Scientist: How does a small binder grip a surface where greasy patches lie among charged side chains? The target is the chaperone modulatory protein CbpM from Rhodospirillales, and its helices mix leucines and methionines with arginines and acids.

The target sequence is: MIRIMEFAARCGVAAGDVDIWVERRWLLPLRDETGPSFSETDLARARLIVELERDLGIDPEAMPVVLSLLDQVHGLRRRMRLLTEALMELPEPHRTALCRRLLEADPDNGGDSGGDRA

The starting binder is: MKPLTRNEELRVILILQGGIPVSIVKKMSDEDVEKLAEGYMAIDSIEDEAEAAYEYFKLWDFWREIIRRAA

In silico complex, binder last:
């Protein structure tokens, strides 16, 4: 846990920027009698905020939506990973047959590849 | 039935875990498939939610480029 001045320095921003992020609830640091204290999780979130502002120009009104969507996408991907791992552990020939159907027989795939059916 | 190659397994991973359309995954080079799949697998090992979101964001630009080239 570190205090706001060290936290801001490690993120490459002014302490005033960090105050704004906390006020906007983009960061949720712990608080005690001396003020906010910041964790490694807060550092990772702050670096994401800096990257989104600097590289993509995400404005303050959009930032909470983007952060929420990224968190939701990550959660969905973790659940899909569990399902994918179960699929990859199926005994043969079921695993290969299912994977082939996903790769070859998708009716949404451009429509005209059917001429190469054997 | 032919056995899957490793690259074909990675393409399935991109479809299911990456949510990438099958039409795009079929057009991707083997090299790009490997790079993107490696990126997703690295994110899957990250337990800190904020760090995982940061790495997923960085992959977004790479994924966008692959879609542009395959289109």
């Amino acid at each position: 846990m570190i205090r706001i001045m060290e936290f801001a320095a490690r993120c490459g921003v002014a302490a005033g920027d960090v105050d704004i992020w906390v006020e906007r609830r983009w960061l949720l640091p712990l608080r005690d009698e001396t003020g906010p204290s910041f964790s490694e999780t807060d550092l990772a979130r702050a670096r994401l905020i800096v990257e989104l502002e600097r590289d993509l120009g995400i404005d303050p009104e959009a930032m909470p939506v983007v952060l929420s969507l990224l968190d939701q996408v990550h959660g969905l991907r973790r659940r899909m990973r569990l399902l994918t791992e179960a699929l990859m552990e199926l005994p043969e020939p079921h695993r290969t047959a299912l994977c082939r159907r996903l790769l070859e027989a998708d009716p949404d795939n451009g429509g005209d590849s059917g001429g190469d059916r054997a | 039935m032919k056995p899957l190659t490793r690259n074909e397994e990675l393409r399935v991973i991109l479809i299911l875990q990456g949510g990438i359309p099958v039409s795009i995954v079929k057009k991707m080079s083997d090299e790009d498939v490997e790079k993107l799949a490696e990126g997703y697998m690295a994110i899957d090992s990250i337990e800190d939610e904020a760090e995982a979101a940061y790495e997923y964001f960085k992959l977004w630009d790479f994924w966008r480029e692959i879609i542009r080239r395959a289109a």

Colleague: It has to cover the hydrophobic parts while leaving polar groups a partner or access to water. Every structure and binding outcome here is computed, not measured. Each design is compared with the template, the best binder so far.

Scientist: Take P3A with V12I. The binder's P3 backbone hydrogen-bonds to target R100, and V12 rests against M88, C99 and L103. How does affinity change?

Colleague: It probably stays about the same, so the template stands. A3 keeps the backbone bond, and I12 also reaches target L102. The patch seems to accept an extra carbon without rewarding it.

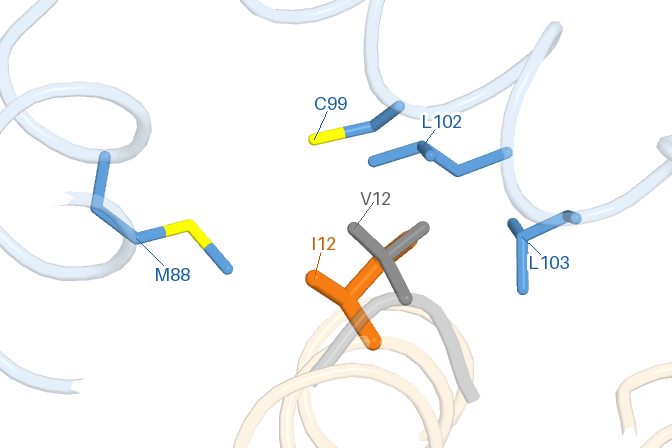
V12I beside target M88, C99, L102 and L103, with the old side chain gray, the new one orange and target residues blue. The close-ups each come from a single predicted structure, whose polar contacts are dashed; only those that persist from model to model count as bonds in the text.

Scientist: What about Q17I with K26R? Q17, in the first helix, lies against target R81 and T84, its backbone bonded to R77. K26, in the second, grazes L103 and E104. Are they worth keeping?

Colleague: Yes, predicted binding improves, and both enter the template. I17 keeps the backbone bond and nestles against target R77, M80 and R81. R26 bonds to the backbone of L103 and E104 and pairs with D106. Isoleucine plausibly suits methionine and the arginines' carbon stems, though either swap could be responsible.

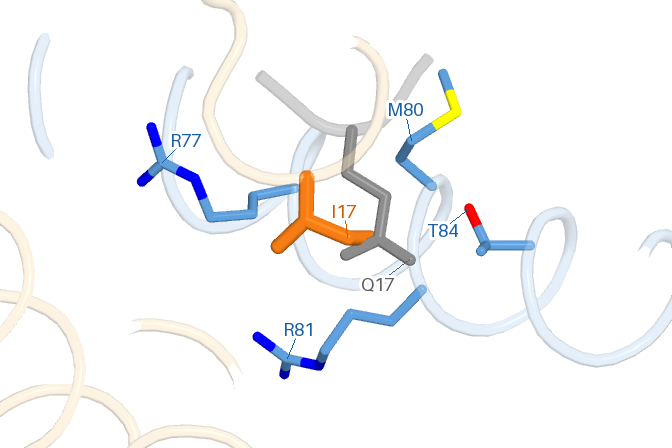
Q17I with target R77, M80, R81 and T84.

Scientist: A53, in the binder's fourth helix, only brushes target H74. True or false: with A53Q, it binds less well than the template.

Colleague: False; it is predicted to bind far better, and Q53 is carried forward. Glutamine touches target L48 and H74 and hydrogen-bonds to R45, D71 and the L70 backbone. Its amide both donates and accepts hydrogen bonds, which likely suits this mixed pocket.

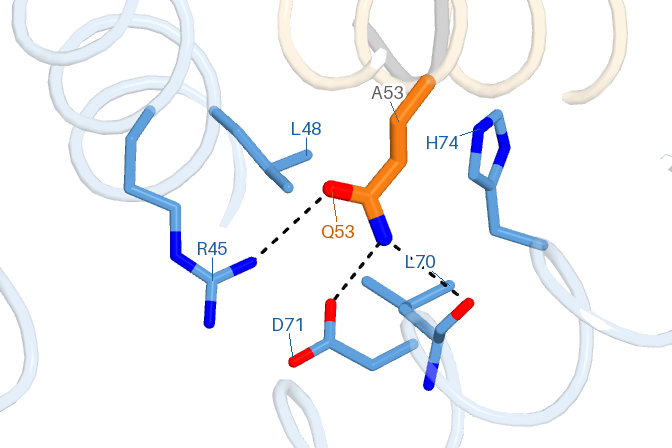
A53Q among target R45, L48, L70, D71 and H74.

Scientist: The binder's L16 sits against target M80, T84 and L102, while D44 forms a salt bridge with R81. Does L16K with D44G improve recognition?

Colleague: No, predicted recognition is far worse, and the complex cannot be placed reliably. Lysine would bring charge into a greasy patch, while glycine gives up the salt bridge and may loosen the third helix. Either could do the damage.

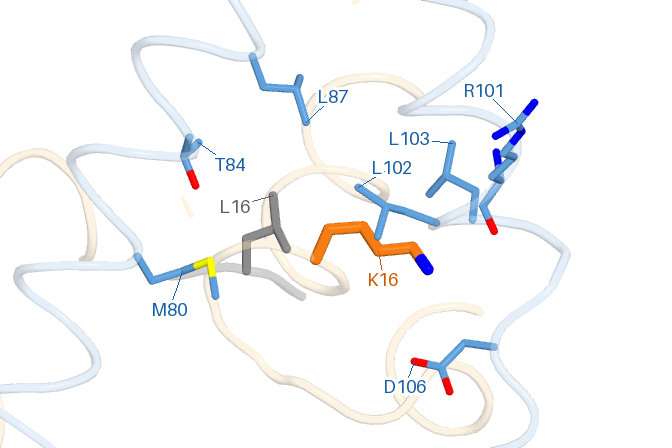
L16K, laid onto the earlier design's pose, with target M80, T84, L87, R101, L102, L103 and D106.

Scientist: M41, in the binder's third helix, has no consistent contact with the target. What does M41E do to affinity?

Colleague: Probably very little, and the template stays. Glutamate finds no partner either, as one might expect away from the interface.

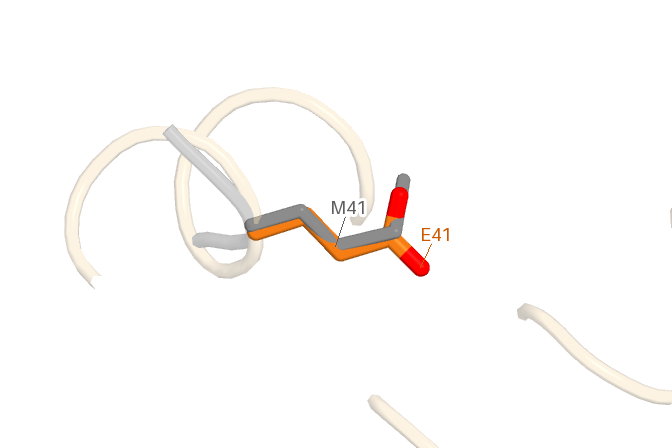
M41E, with no target residue close enough to draw.

Scientist: The binder's E9 pairs with target R95, and F62 has no lasting contact. Would E9L with F62K be worth adopting?

Colleague: Not especially; predicted binding hardly moves. L9 trades the salt bridge for contact with target M88, which the binder's V12 loses, and K62 stays clear. That salt bridge looks replaceable.

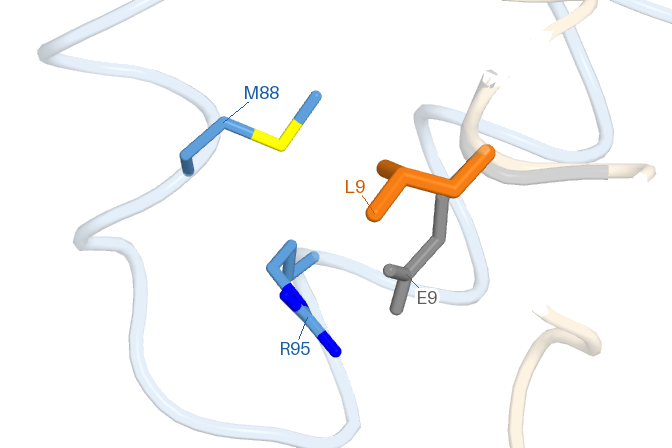
E9L with target M88 and R95.

Scientist: Q53 bonds to target R45, D71 and the L70 backbone. True or false: Q53L weakens binding.

Colleague: True, it is predicted to bind less well, so Q53 stays. Leucine touches target L48, L70 and H74 but cannot make those hydrogen bonds. Filling the pocket apparently isn't enough.

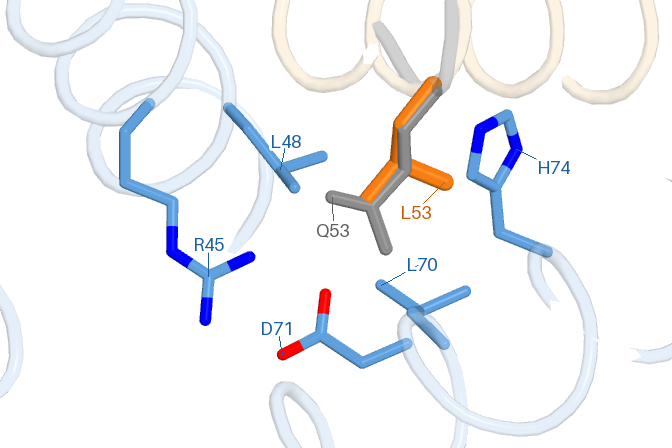
Q53L among target R45, L48, L70, D71 and H74.

Scientist: The binder's R26 bonds to the backbone of target L103 and E104. Does R26L improve recognition?

Colleague: No, modelled recognition is essentially unaffected, and R26 remains. Leucine merely skims L103, so those bonds seem to add little. That hints that I17 supplied the earlier gain, without proving it.

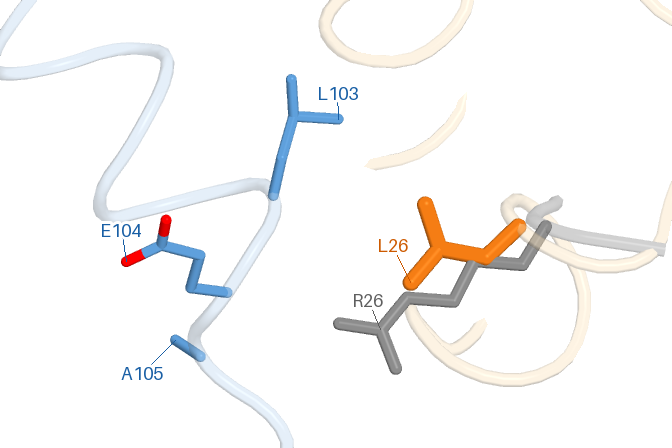
R26L near target L103, E104 and A105.

Scientist: Consider K2R with I17E. The binder's K2 backbone bonds to target R100, and I17 lies against R77, M80, R81 and T84. How does affinity respond?

Colleague: It probably falls, so neither is kept. E17 retains only R81 and loses the backbone bond to R77. R2 keeps its bond but brings positive charge close to R100. Lost hydrophobic contact and repulsion are both plausible causes.

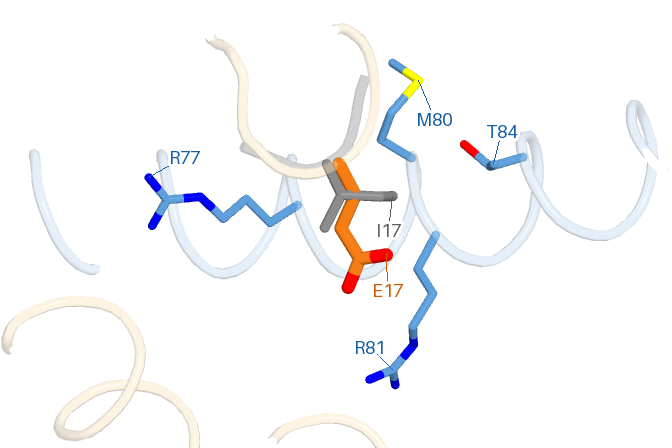
I17E with target R77, M80, R81 and T84.

Scientist: In the fourth helix, A52 grazes target H74, and Y56 leans on H74 and R77. Are A52N and Y56W worth taking together?

Colleague: No, predicted binding declines. N52 meets H74, but W56 leaves it and keeps only R77. The larger ring may fit less well, although asparagine, a poor helix former, could also be responsible.

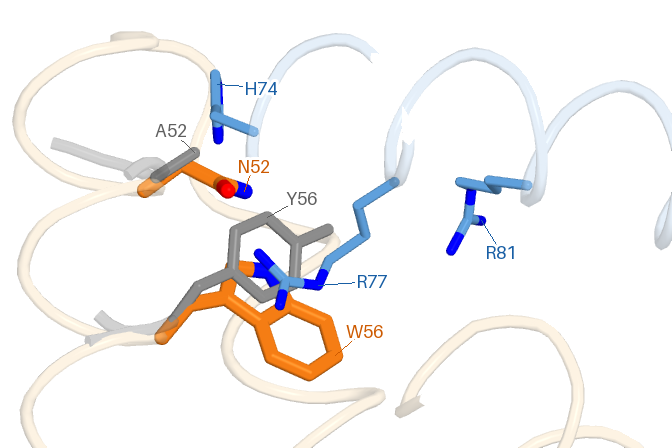
Y56W and A52N with target H74, R77 and R81.

Scientist: V22, in the second helix, lightly contacts target L102 and L103. True or false: V22Q binds less well than the template.

Colleague: False; it is expected to bind about as well, and the template holds. Q22 touches L103 and bonds to its backbone, while the binder's R26 loses its bonds to L103 and E104. The exchange may simply cancel out.

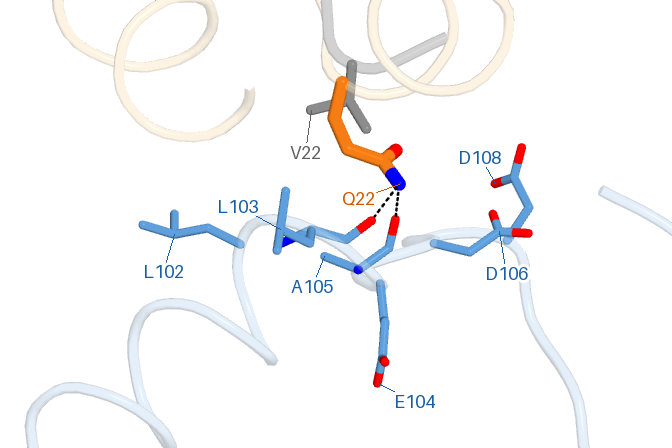
V22Q with target L102, L103, E104, A105, D106 and D108.

Scientist: Back to Q53 and its bonds to target R45, D71 and L70. Does Q53Y improve recognition?

Colleague: No, computed recognition worsens sharply. Tyrosine touches target L48, L70 and H74 and still bonds to D71, but the R45 and L70 bonds vanish. The binder's D48 also leaves target T41, suggesting that the bulky ring disturbs nearby contacts.

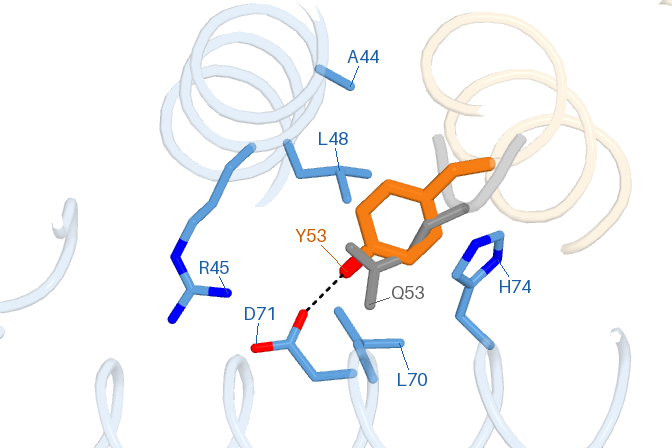
Q53Y among target A44, R45, L48, L70, D71 and H74.

Scientist: The binder's A50 touches target T41, and D61 sits near the similarly charged D55. What do A50K and D61A do to affinity?

Colleague: They probably leave it about level, so neither is kept. K50 still touches T41 and pairs with target D71, but approaches the positive R45, while A61 loses contact. Attraction and repulsion may balance, and removing the acid brings no evident benefit.

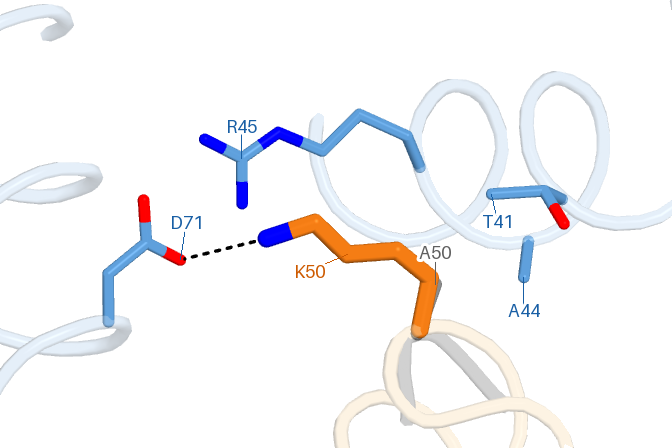
A50K with target T41, A44, R45 and D71.

Scientist: The binder's R11 brushes target L103, and its E51 touches A44 near the acidic E40. Is R11E with E51Q worth adopting?

Colleague: Not particularly; predicted binding is much the same. E11 still brushes L103, and Q51 keeps A44 without the like-charge pairing. That repulsion seems minor, perhaps because water screens it.

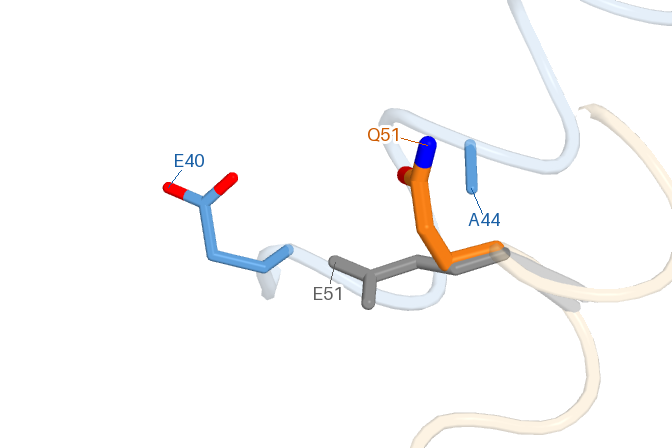
E51Q with target E40 and A44.

Scientist: I13 grazes target T84 and M88, and D48, in the loop before the fourth helix, hydrogen-bonds to T41. True or false: I13V with D48Q weakens binding.

Colleague: True, it is predicted to bind far less well. Neither new residue holds a contact, and the binder also loses I17's contact with M80 and E49's salt bridge with R78. The short aspartate may position that helix, but its role can't be separated from I13's.

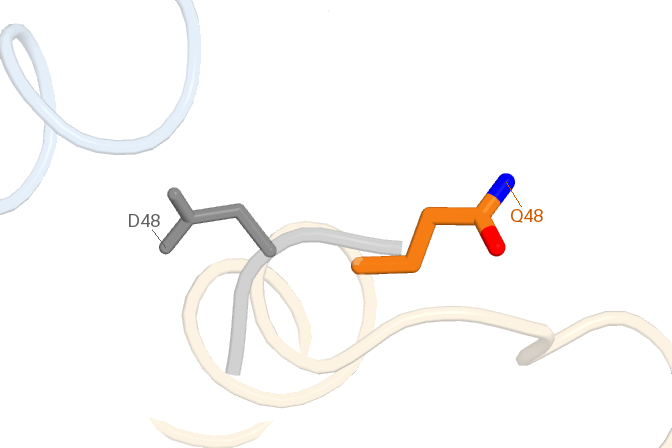
D48Q, with the old binder laid onto the new pose and no target residue close enough to draw.

Scientist: I17 spans target R77, M80, R81 and T84, and Q53 bonds to R45, D71 and L70. Does I17Y with Q53L improve recognition?

Colleague: No, predicted recognition drops steeply. Y17 keeps only R81, and L53 only H74. Q53L alone costs less, so tyrosine probably adds harm, perhaps by being too bulky for isoleucine's place.

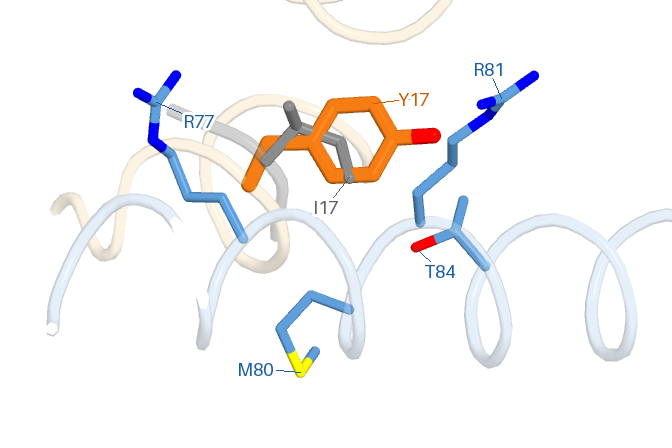
I17Y with target R77, M80, R81 and T84.

Scientist: Take V22A with D44E. V22 skims target L102 and L103, and D44 pairs with R81. How does affinity change?

Colleague: It probably rises, and both join the template. A22 touches target A105 and bonds through its backbone to D106, while the binder's R26 gains bonds to D106 and D108. E44 lies against R81 with a backbone hydrogen bond in place of the salt bridge. Alanine may let the target's loop come closer, but neither swap is isolated.

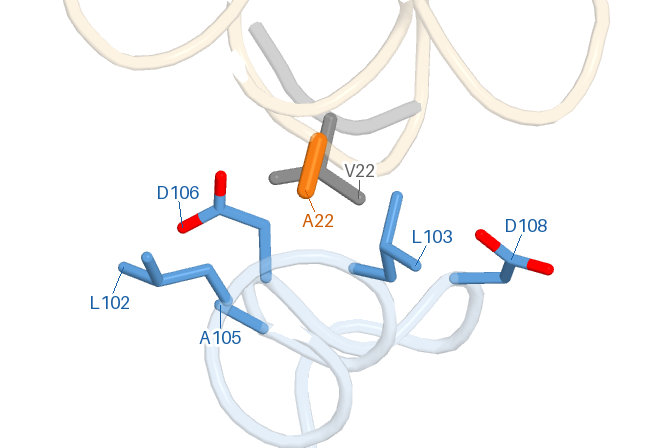
V22A with target L102, L103, A105, D106 and D108.

Scientist: A50 touches target T41, and Q53 holds its bonds to R45, D71 and L70. Would A50F with Q53I be worth keeping?

Colleague: No, predicted binding declines heavily. F50 spreads across target T41, A44 and R45, while I53 touches L70 and H74 without hydrogen bonds. The binder's R26 also lets go of D106 and D108. Losing the amide fits the other results at 53, though phenylalanine may contribute.

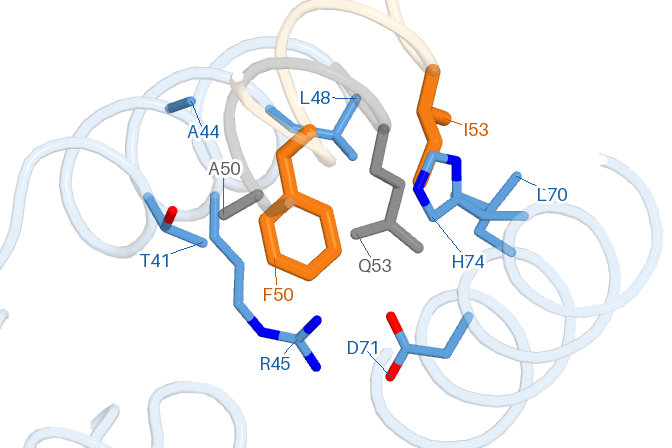
Q53I and A50F with target T41, A44, R45, L48, L70, D71 and H74.

Scientist: Which design is best overall?

Colleague: The one carrying Q17I, V22A, K26R, D44E and A53Q. It has a confidently modelled interface and is predicted to bind far better than the start.

Its sequence is: MKPLTRNEELRVILILIGGIPASIVRKMSDEDVEKLAEGYMAIESIEDEAEAQYEYFKLWDFWREIIRRAA

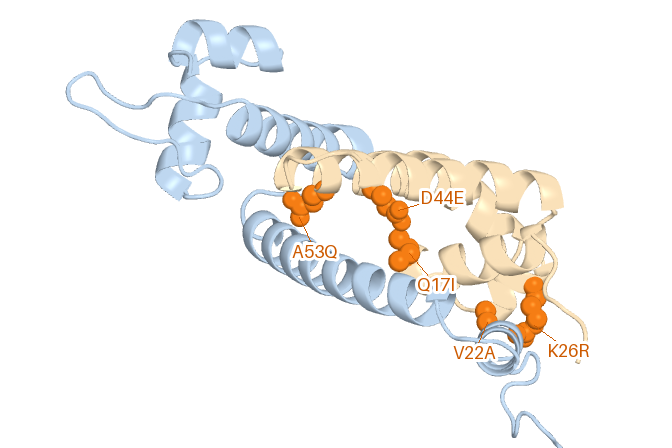
The final complex, with the target pale blue, the binder pale orange and side chains that differ from the start as orange spheres.

Scientist: So what does this target want from a binder?

Colleague: The predictions most clearly favor glutamine at binder position 53, bonding to target R45, D71 and L70. They favor aliphatic side chains along the first helix: valine or isoleucine at 12, leucine at 16 and isoleucine at 17, covering the patches around target M80 and M88. Binder Y54 and F57 cover target L48 throughout, though neither is varied.

Evidence from paired swaps supports keeping I13, D48 and Y56, and combining A22 with E44. Binder positions 9, 26, 41 and 51 appear tolerant. The predictions argue against hydrophobic or aromatic replacements at 53 and, less directly, against charge at 16 or 17 and a large ring at 17.